# Mutating a nanobody against a bacterial nucleoside deaminase

The starting design was a 114-residue nanobody that sat with all three of its binding loops against a helix and a neighboring strand of a bacterial nucleoside deaminase.

Target sequence: MRDAPPPCASRAPRDPSDPRELRGLRELREPVTDTRPSDIDLALLREAIALSQDARGRGRHPFAALVADRDGRVVSRKGNNSMPPGGDPTQHAELAAAADSVAHLGPAELAGATLYTSAEPCAMCTGAIYWCGIGRIVYALSETRLLELTGDDPQNPTFALPCREVIAHGQRRIEVLGPLLEDEAAAAHVGFWTRRSDASPA

Starting nanobody: QVQLVESGGGLVQVGGSLRLSCVVSGSISSSDSMGWYRQAPGKRREMVADIFSSGFKLYAGSVKGRFTISRDNAKKTSYLQMNNVKPEDTGVYYCRLQSFDDYWGQGTQVTVSS

Computed backbone of the complex, before any changes:
């Protein structure tokens, strides 16, 4: 007869970003639990990067995202569609992929799913991933490095609010892995963005 | 216009082998992934194998070790080599091309006779 009480059900989950939760750097470096990307993670992140390059080739903003179940089966893949015609400013790749995945996965499956994205999700997209119940994010190009590439381009006015910070204010855990493969991911952005003062009328 | 045509289906005995081919007509991108799905009567279409643009291959657990997916980009063709087939492999096999749009073939019947 197993009669153990549930572990710490009334206690808030441990926050690894809280300095008071850190117990010395050697304990944090123990390899007992490995959060490194798997071969499947890297393969699917490269798929998102390849899609972002394809989006650029079509004249879209060079962003793409996919959602895969726990076995690595891709259930949704989306590019950015934030511009007219046919798009609106909320149709970021991550939002679109997360929203679409709800039609294909139930809540338990979504909790085990991973969203792979060519760039760190913004606060809006992080909120969408959170509300869709997706349990894991793997991203390539960091927001910091993306900002260096986009500058003051009016088509990408970033919040400078990291996805990890957004998640830290939520009521459930989402695992975040990234940045990864940043040089590969950055290639689609080089020469794409222009300063507002440098833009010429077409 | 993109079209996918499967071939190579048919009747095969338990333990036998069969090779399916899918030829794409029209434009194909280097970022496209290709896959094979199957559907038995009364069941949902399920993934059998995917080959990603990177060349990484993913298999359903029920076919791993028996089936092999490959692609020839010059011929715009994907292949599914089915070895050691079982009765549960019976169904209509569809090839899939994925980019931002999904494209499906018409399907080819595979029937595994006991």
């Amino acid at each position: 007869m197993r009669d153990a009480p549930p572990p710490c059900a009334s206690r808030a989950p441990r926050d690894p970003s809280d300095p008071r939760e850190l117990r010395g750097l050697r304990e944090l470096r123990e390899p007992v639990t490995d959060t490194r990307p798997s071969d499947i993670d890297l393969a699917l992140l490269r798929e998102a990067i390849a899609l972002s390059q394809d989006a650029r080739g079509r004249g879209r903003h060079p962003f793409a995202a996919l959602v895969a179940d726990r076995d690595g089966r891709v259930v949704s893949r989306k590019g950015n569609n934030s511009m007219p015609p046919g798009g609106d400013p909320t149709q970021h790749a991550e939002l679109a992929a997360a929203a679409d995945s709800v039609a294909h996965l139930g809540p338990a499956e979504l909790a085990g799913a991973t969203l792979y994205t060519s760039a760190e999700p913004c606060a809006m997209c992080t909120g969408a991933i959170y509300w869709c119940g997706i349990g894991r994010i793997v991203y390539a190009l960091s927001e910091t490095r993306l900002l260096e590439l986009t500058g003051d381009d009016p088509q990408n006015p970033t919040f400078a609010l990291p996805c990890r910070e957004v998640i830290a204010h939520g009521q459930r855990r989402i695992e975040v892995l990234g940045p990864l493969l940043e040089d590969e991911a950055a290639a689609a952005h080089v020469g794409f963005w222009t300063r507002r003062s440098d833009a010429s009328p077409a | 216009q993109v079209q996918l045509v499967e071939s190579g289906g048919g009747l095969v005995q338990v333990g036998g082998s069969l090779r399916l081919s899918c030829v794409v007509s029209g434009s194909i991108s280097s970022s496209d992934s290709m896959g094979w799905y199957r559907q038995a009567p009364g069941k949902r279409r399920e993934m059998v194998a995917d080959i990603f643009s990177s060349g990484f291959k993913l298999y359903a657990g029920s076919v791993k070790g028996r089936f092999t997916i490959s692609r020839d980009n010059a011929k715009k063709t994907s292949y599914l080599q089915m070895n050691n087939v079982k009765p549960e492999d019976t169904g209509v096999y569809y090839c899939r091309l994925q980019s931002f749009d999904d494209y499906w073939g018409q399907g080819t019947q595979v029937t595994v006779s006991s």

All structures and effects on binding described here were computed, and none was tested by experiment. Residues are numbered sequentially along each chain rather than by an antibody convention.

CDR2 lay along the helix, with binder F56 against target D39, I40 and A43, binder F52 against target L44 and E47, and binder S53 and S54 hydrogen-bonded to E47. In CDR1, S31 and S33 formed hydrogen bonds to target D54 and R77, respectively. In CDR3, Q98 rested on target R77, while F100 spanned helix and strand. This design was the first baseline, and any variant predicted to bind better replaced the baseline from which it was made.

## F to L at position 52

Owing to the mutation of F to L at position 52, the modeled complex strengthened. This CDR2 leucine kept the phenylalanine's contacts with target L44 and E47 and added A43, suggesting that a compact, branched side chain fitted the helix better than a ring. Binder S31 also gained contacts with target L51 and R77, although binder L58 left target G72. L52 entered the baseline.

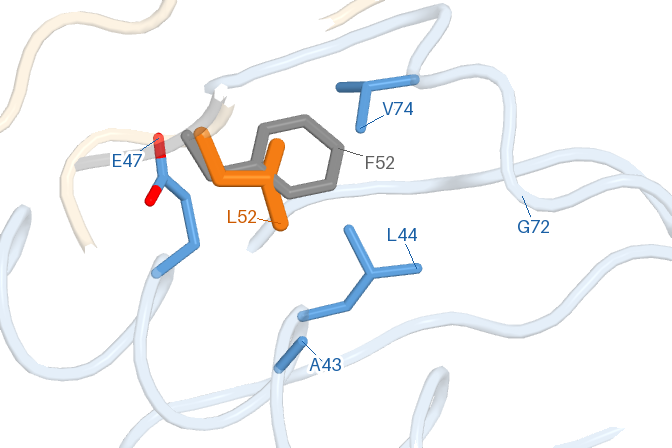
F to L at position 52, with the old side chain in gray, the new one in orange, and target A43, L44, E47, G72 and V74 in blue. These views use one predicted model apiece and draw its polar contacts as dashes; the discussion ignores those that don't recur across predictions.

## S to N at position 53

The variant with S to N at position 53 was predicted to lose much of its affinity. The CDR2 serine had held target E47 through both backbone and side-chain hydrogen bonds, whereas asparagine only grazed E47 and A50. The longer amide probably could not reproduce the geometry of the short hydroxyl, and a new salt bridge from binder D101 to target R58 did not compensate. S53 stayed.

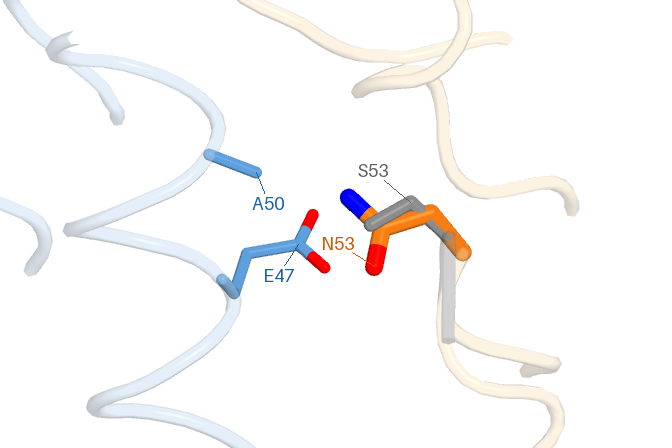
S to N at position 53, beside target E47 and A50.

## F to M at position 56

When F to M at position 56 was examined, the result was a large loss in computed binding. The CDR2 ring had covered target D39, I40 and A43 at the start of the helix. The variant could not be placed reliably on the target, so its contacts offered no explanation, though a flexible chain may be a poor substitute for a broad, rigid ring. F56 was retained.

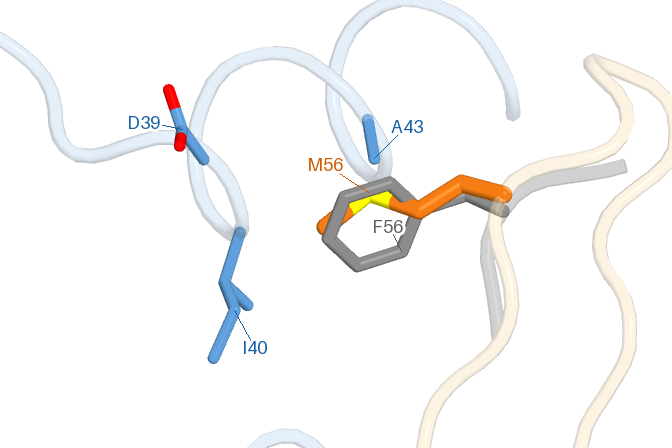
F to M at position 56, with target D39, I40 and A43.

## S to D at position 99

The variant with S to D at position 99 was dropped, since it was predicted to bind worse. The CDR3 serine had only brushed target R77, while aspartate formed a backbone hydrogen bond to it and a salt bridge with target R58. These added contacts did not explain the loss. One possibility was that the charge was costly to remove from water or to place near target D54.

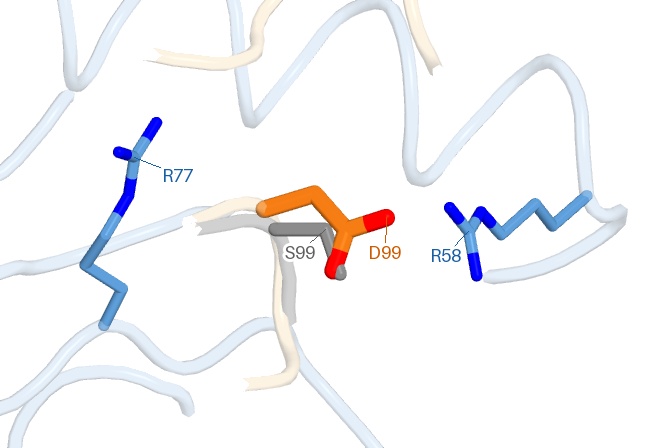
S to D at position 99, near target R58 and R77.

## L to I at position 58

Once L was changed to I at position 58, the predicted interaction was strengthened. In the baseline, this CDR2 leucine had rested on target I40; isoleucine made only glancing contact with I40, L44, D71 and G72. Elsewhere, binder R44 gained a salt bridge with target E109 but approached the like charge of target R73. The contacts gave no clear reason for the gain, and I58 was carried forward with L52.

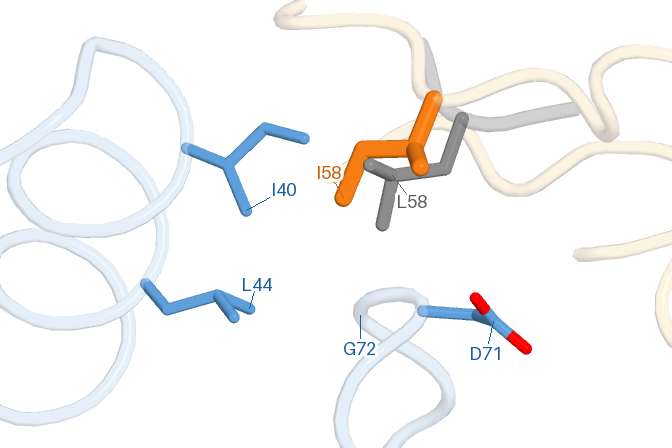
L to I at position 58, among target I40, L44, D71 and G72.

## S to I at position 54 and Q to W at position 98

The computed outcome of S to I at position 54 together with Q to W at position 98 was an improvement. In CDR2, a serine that by now scarcely reached target E47 gave way to an isoleucine lying against target A43 and R46. In CDR3, tryptophan gave up the glutamine's hydrogen bonds to target V74 and R77 but covered the whole stretch from V74 to R77.

Salt bridges also appeared from binder D50 to target R77 and from binder D101 to target R58. Both larger side chains plausibly buried more surface, although this variant could not divide the credit between them. Both joined the baseline.

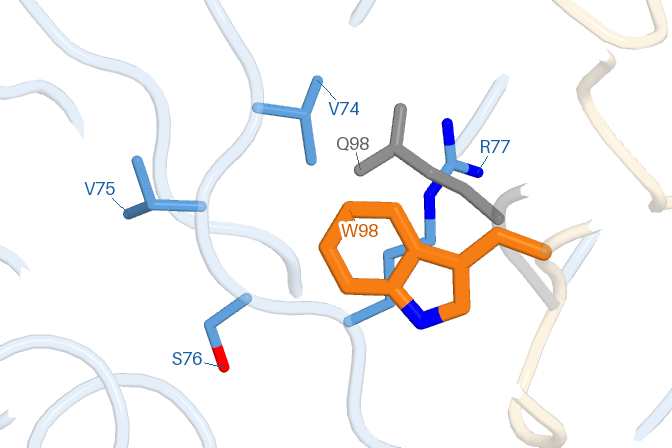
Q to W at position 98, along target V74, V75, S76 and R77.

## S to A at position 33 and W to G at position 98

Owing to S to A at position 33 and W to G at position 98, the modeled complex weakened greatly. Alanine lacked the hydroxyl that had bonded CDR1 to target R77, and glycine left the strand almost uncovered. The salt bridge from binder D101 to target R58 also broke, and binder R96 came near the like charge of R77. Either mutation could have caused much of the loss, and neither was kept.

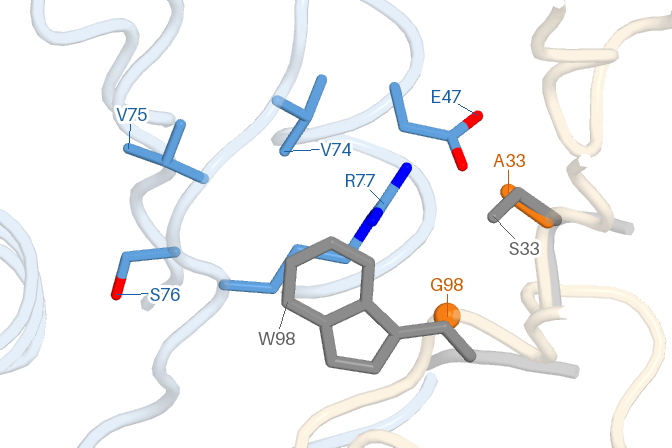
S to A at position 33 and W to G at position 98, with target E47 and V74 through R77.

## I to K at position 54 and D to W at position 101

The variant with I to K at position 54 and D to W at position 101 was expected to have far lower affinity than the baseline. Lysine abandoned the isoleucine's packing against target A43 and R46 and merely skimmed E47, perhaps because R46 repelled it. In CDR3, tryptophan exchanged the salt bridge to target R58 for marginal contact with R77. Binder S29 and S31 also lost their hydrogen bonds to target D54. The two effects could not be separated, and the pair was discarded.

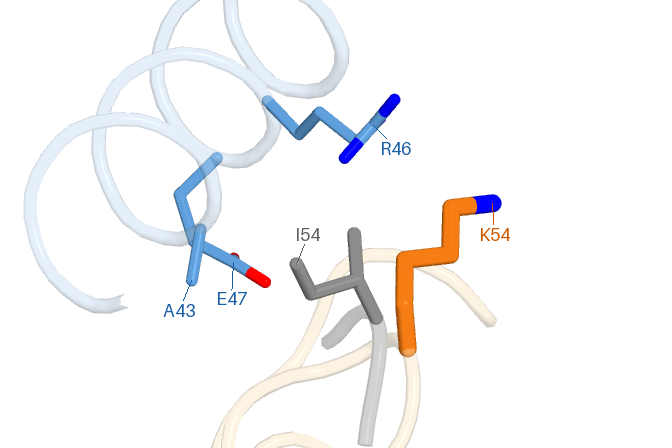
I to K at position 54, beside target A43, R46 and E47.

## S to D at position 31

For S to D at position 31, the predicted result was a large loss relative to the baseline. The CDR1 serine had nestled against target A50, L51 and D54, with a hydrogen bond to D54. Aspartate kept no stable contact, and the bond from binder S29 to that same residue disappeared too. Repulsion between the two carboxylates was the likely cause. S31 remained.

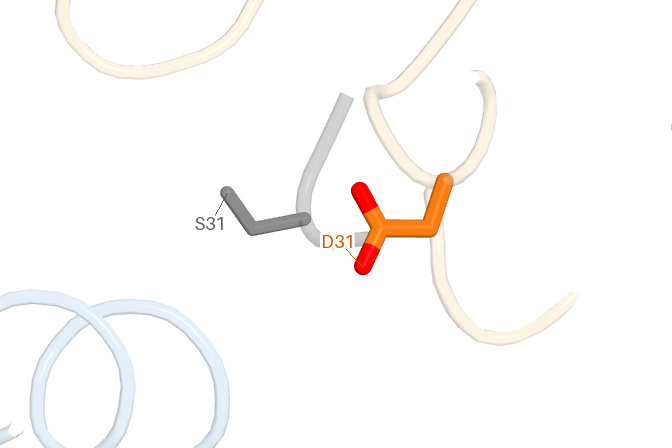
S to D at position 31, with the old binder laid onto the new pose and no target residue close enough to be drawn.

## L to M at position 52

The variant with L to M at position 52 was set aside, as its computed binding was worse. Methionine still met target L44 and E47 but missed A43, just as the original phenylalanine had. Hydrophobic character alone therefore seemed insufficient, and the shape of leucine appeared to matter.

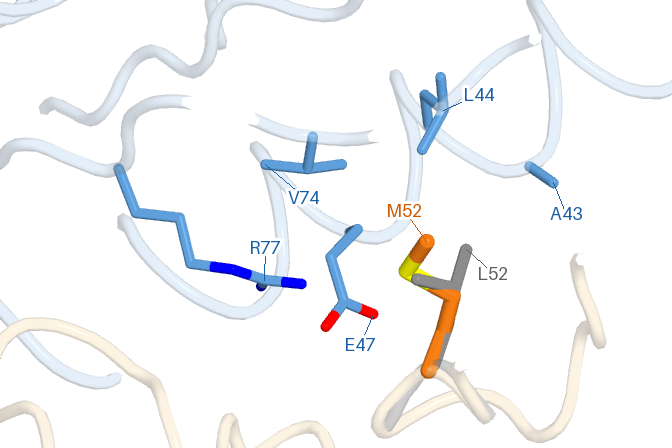
L to M at position 52, with target A43, L44, E47, V74 and R77.

## L to G at position 52 and I to V at position 54

Once L to G at position 52 and I to V at position 54 were introduced, the modeled interaction was severely undermined. Glycine lost the packing against target A43 and L44 and hardly reached E47, and the salt bridge from binder D50 to target R77 vanished. Valine preserved the contacts with target A43 and R46 and added E47. This pattern pointed toward the missing leucine, but neither mutation was tried alone. The baseline was unchanged.

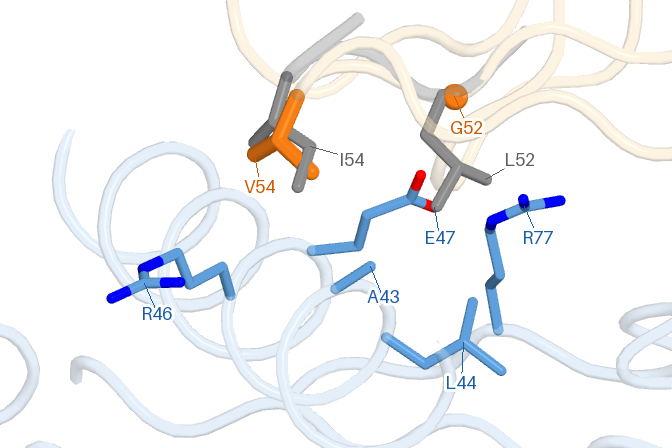
L to G at position 52 and I to V at position 54, near target A43, L44, R46, E47 and R77.

## L to Y at position 52

The outcome of L to Y at position 52 was a large predicted loss. Tyrosine retained target L44 and E47, lay against V74, and hydrogen-bonded to the backbone of G72 and V74. However, it missed A43, while binder D50 lost its salt bridge to target R77 and binder F56 lost target D39. Accommodating the long ring apparently cost more than its new bonds returned, and L52 stayed.

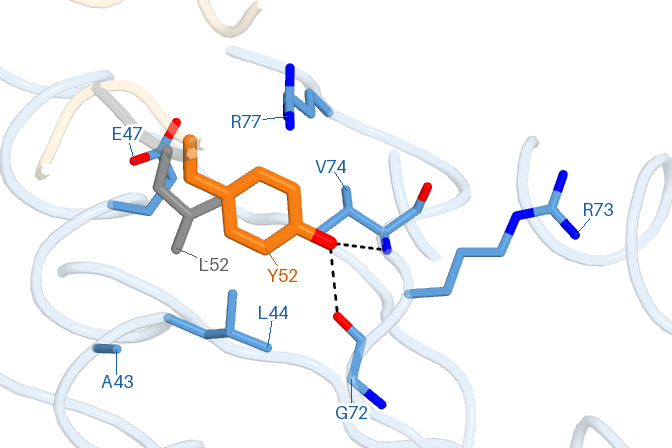
L to Y at position 52, among target A43, L44, E47, G72, V74 and R77.

## S to Y at position 53 and F to E at position 100

With S to Y at position 53 and F to E at position 100, the complex was predicted to weaken sharply. Tyrosine kept a backbone hydrogen bond to target E47 and leaned on A50, but lost the serine's side-chain bond. Binder F100 had occupied a broad site formed by target L51, D54, A55, R58, A64, K78 and G79; glutamate instead made salt bridges with target R58 and R60. Charge pairs were probably a poor exchange for such extensive packing, although the tyrosine may also have contributed. Neither mutation was adopted.

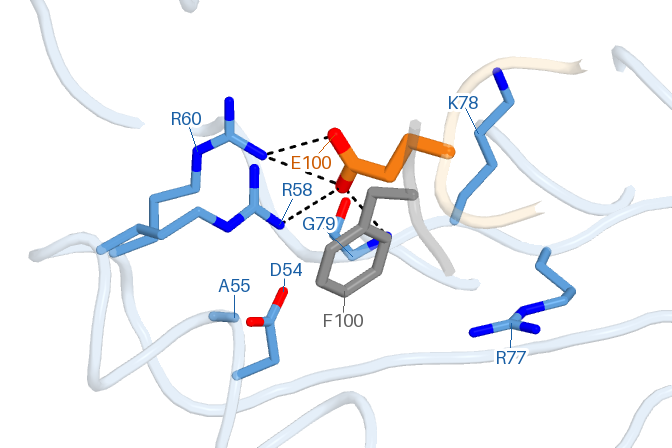
F to E at position 100, with target D54, A55, R58, R60 and R77 through G79.

## W to M at position 98

The variant with W to M at position 98 was predicted to lose affinity. Methionine lay against target R77 and made a backbone hydrogen bond to it, but no longer covered V74, V75 or S76. The salt bridges of binder D50 and D101 were also lost. This single mutation showed that tryptophan itself mattered in the model, probably because its broad face suited the strand. W98 was kept.

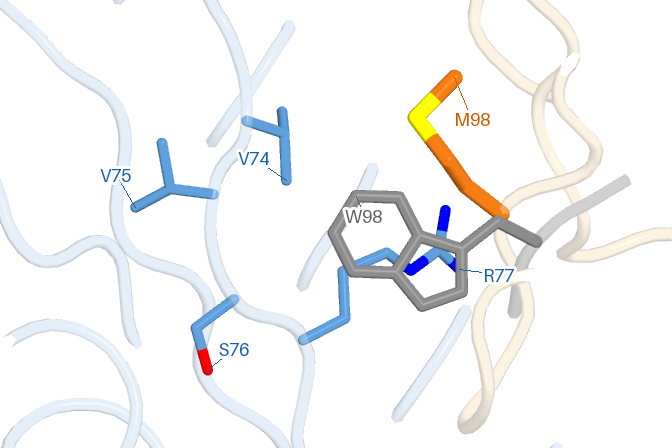
W to M at position 98, along target V74, V75, S76 and R77.

## S to N at position 99

When S to N at position 99 was examined, computed binding was about level with the baseline. Serine had lightly touched target L51, D54, R58 and R77, whereas asparagine hydrogen-bonded to D54 and R58. As with aspartate earlier, extra polar contacts brought no gain, perhaps because they only replaced bonds to water. S99 remained.

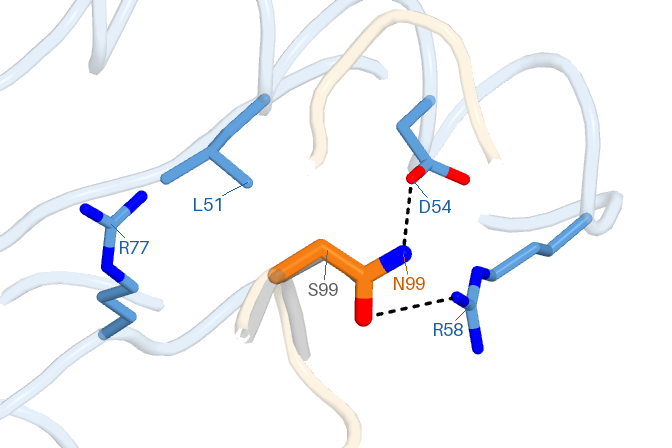
S to N at position 99, near target L51, D54, R58 and R77.

## The final design and what the target favors

The best design carried F to L at position 52, S to I at position 54, L to I at position 58 and Q to W at position 98. It was predicted to bind far better than the starting design, with a confidently modeled interface.

Final nanobody: QVQLVESGGGLVQVGGSLRLSCVVSGSISSSDSMGWYRQAPGKRREMVADILSIGFKIYAGSVKGRFTISRDNAKKTSYLQMNNVKPEDTGVYYCRLWSFDDYWGQGTQVTVSS

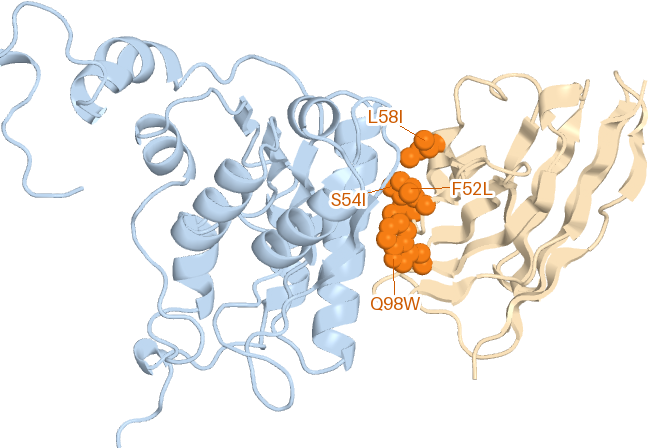
The whole final complex, with the target in pale blue, the binder in pale orange, and the side chains that differ from the start as orange spheres.

The predictions favored closely fitted hydrophobic side chains along the target helix: leucine at binder position 52, the only residue tried there that reached target A43, and phenylalanine at 56. Isoleucine was favored at 54, though only as part of a pair, and at 58, for reasons that remained unclear. In CDR3 they favored broad aromatic groups, with W98 along the target strand and F100 between strand and helix.

Around this core, the favored design used small hydroxyl groups at binder S31, S33 and S53 to bond with target D54, R77 and E47, respectively, while binder D50 and D101 paired with target R77 and R58. The predictions argued against aspartate at binder positions 31 and 99, a larger residue at 53, and methionine in place of the fitted side chains at 52, 56 and 98. Above all, they favored preserving close packing over trading it for additional hydrogen bonds or salt bridges.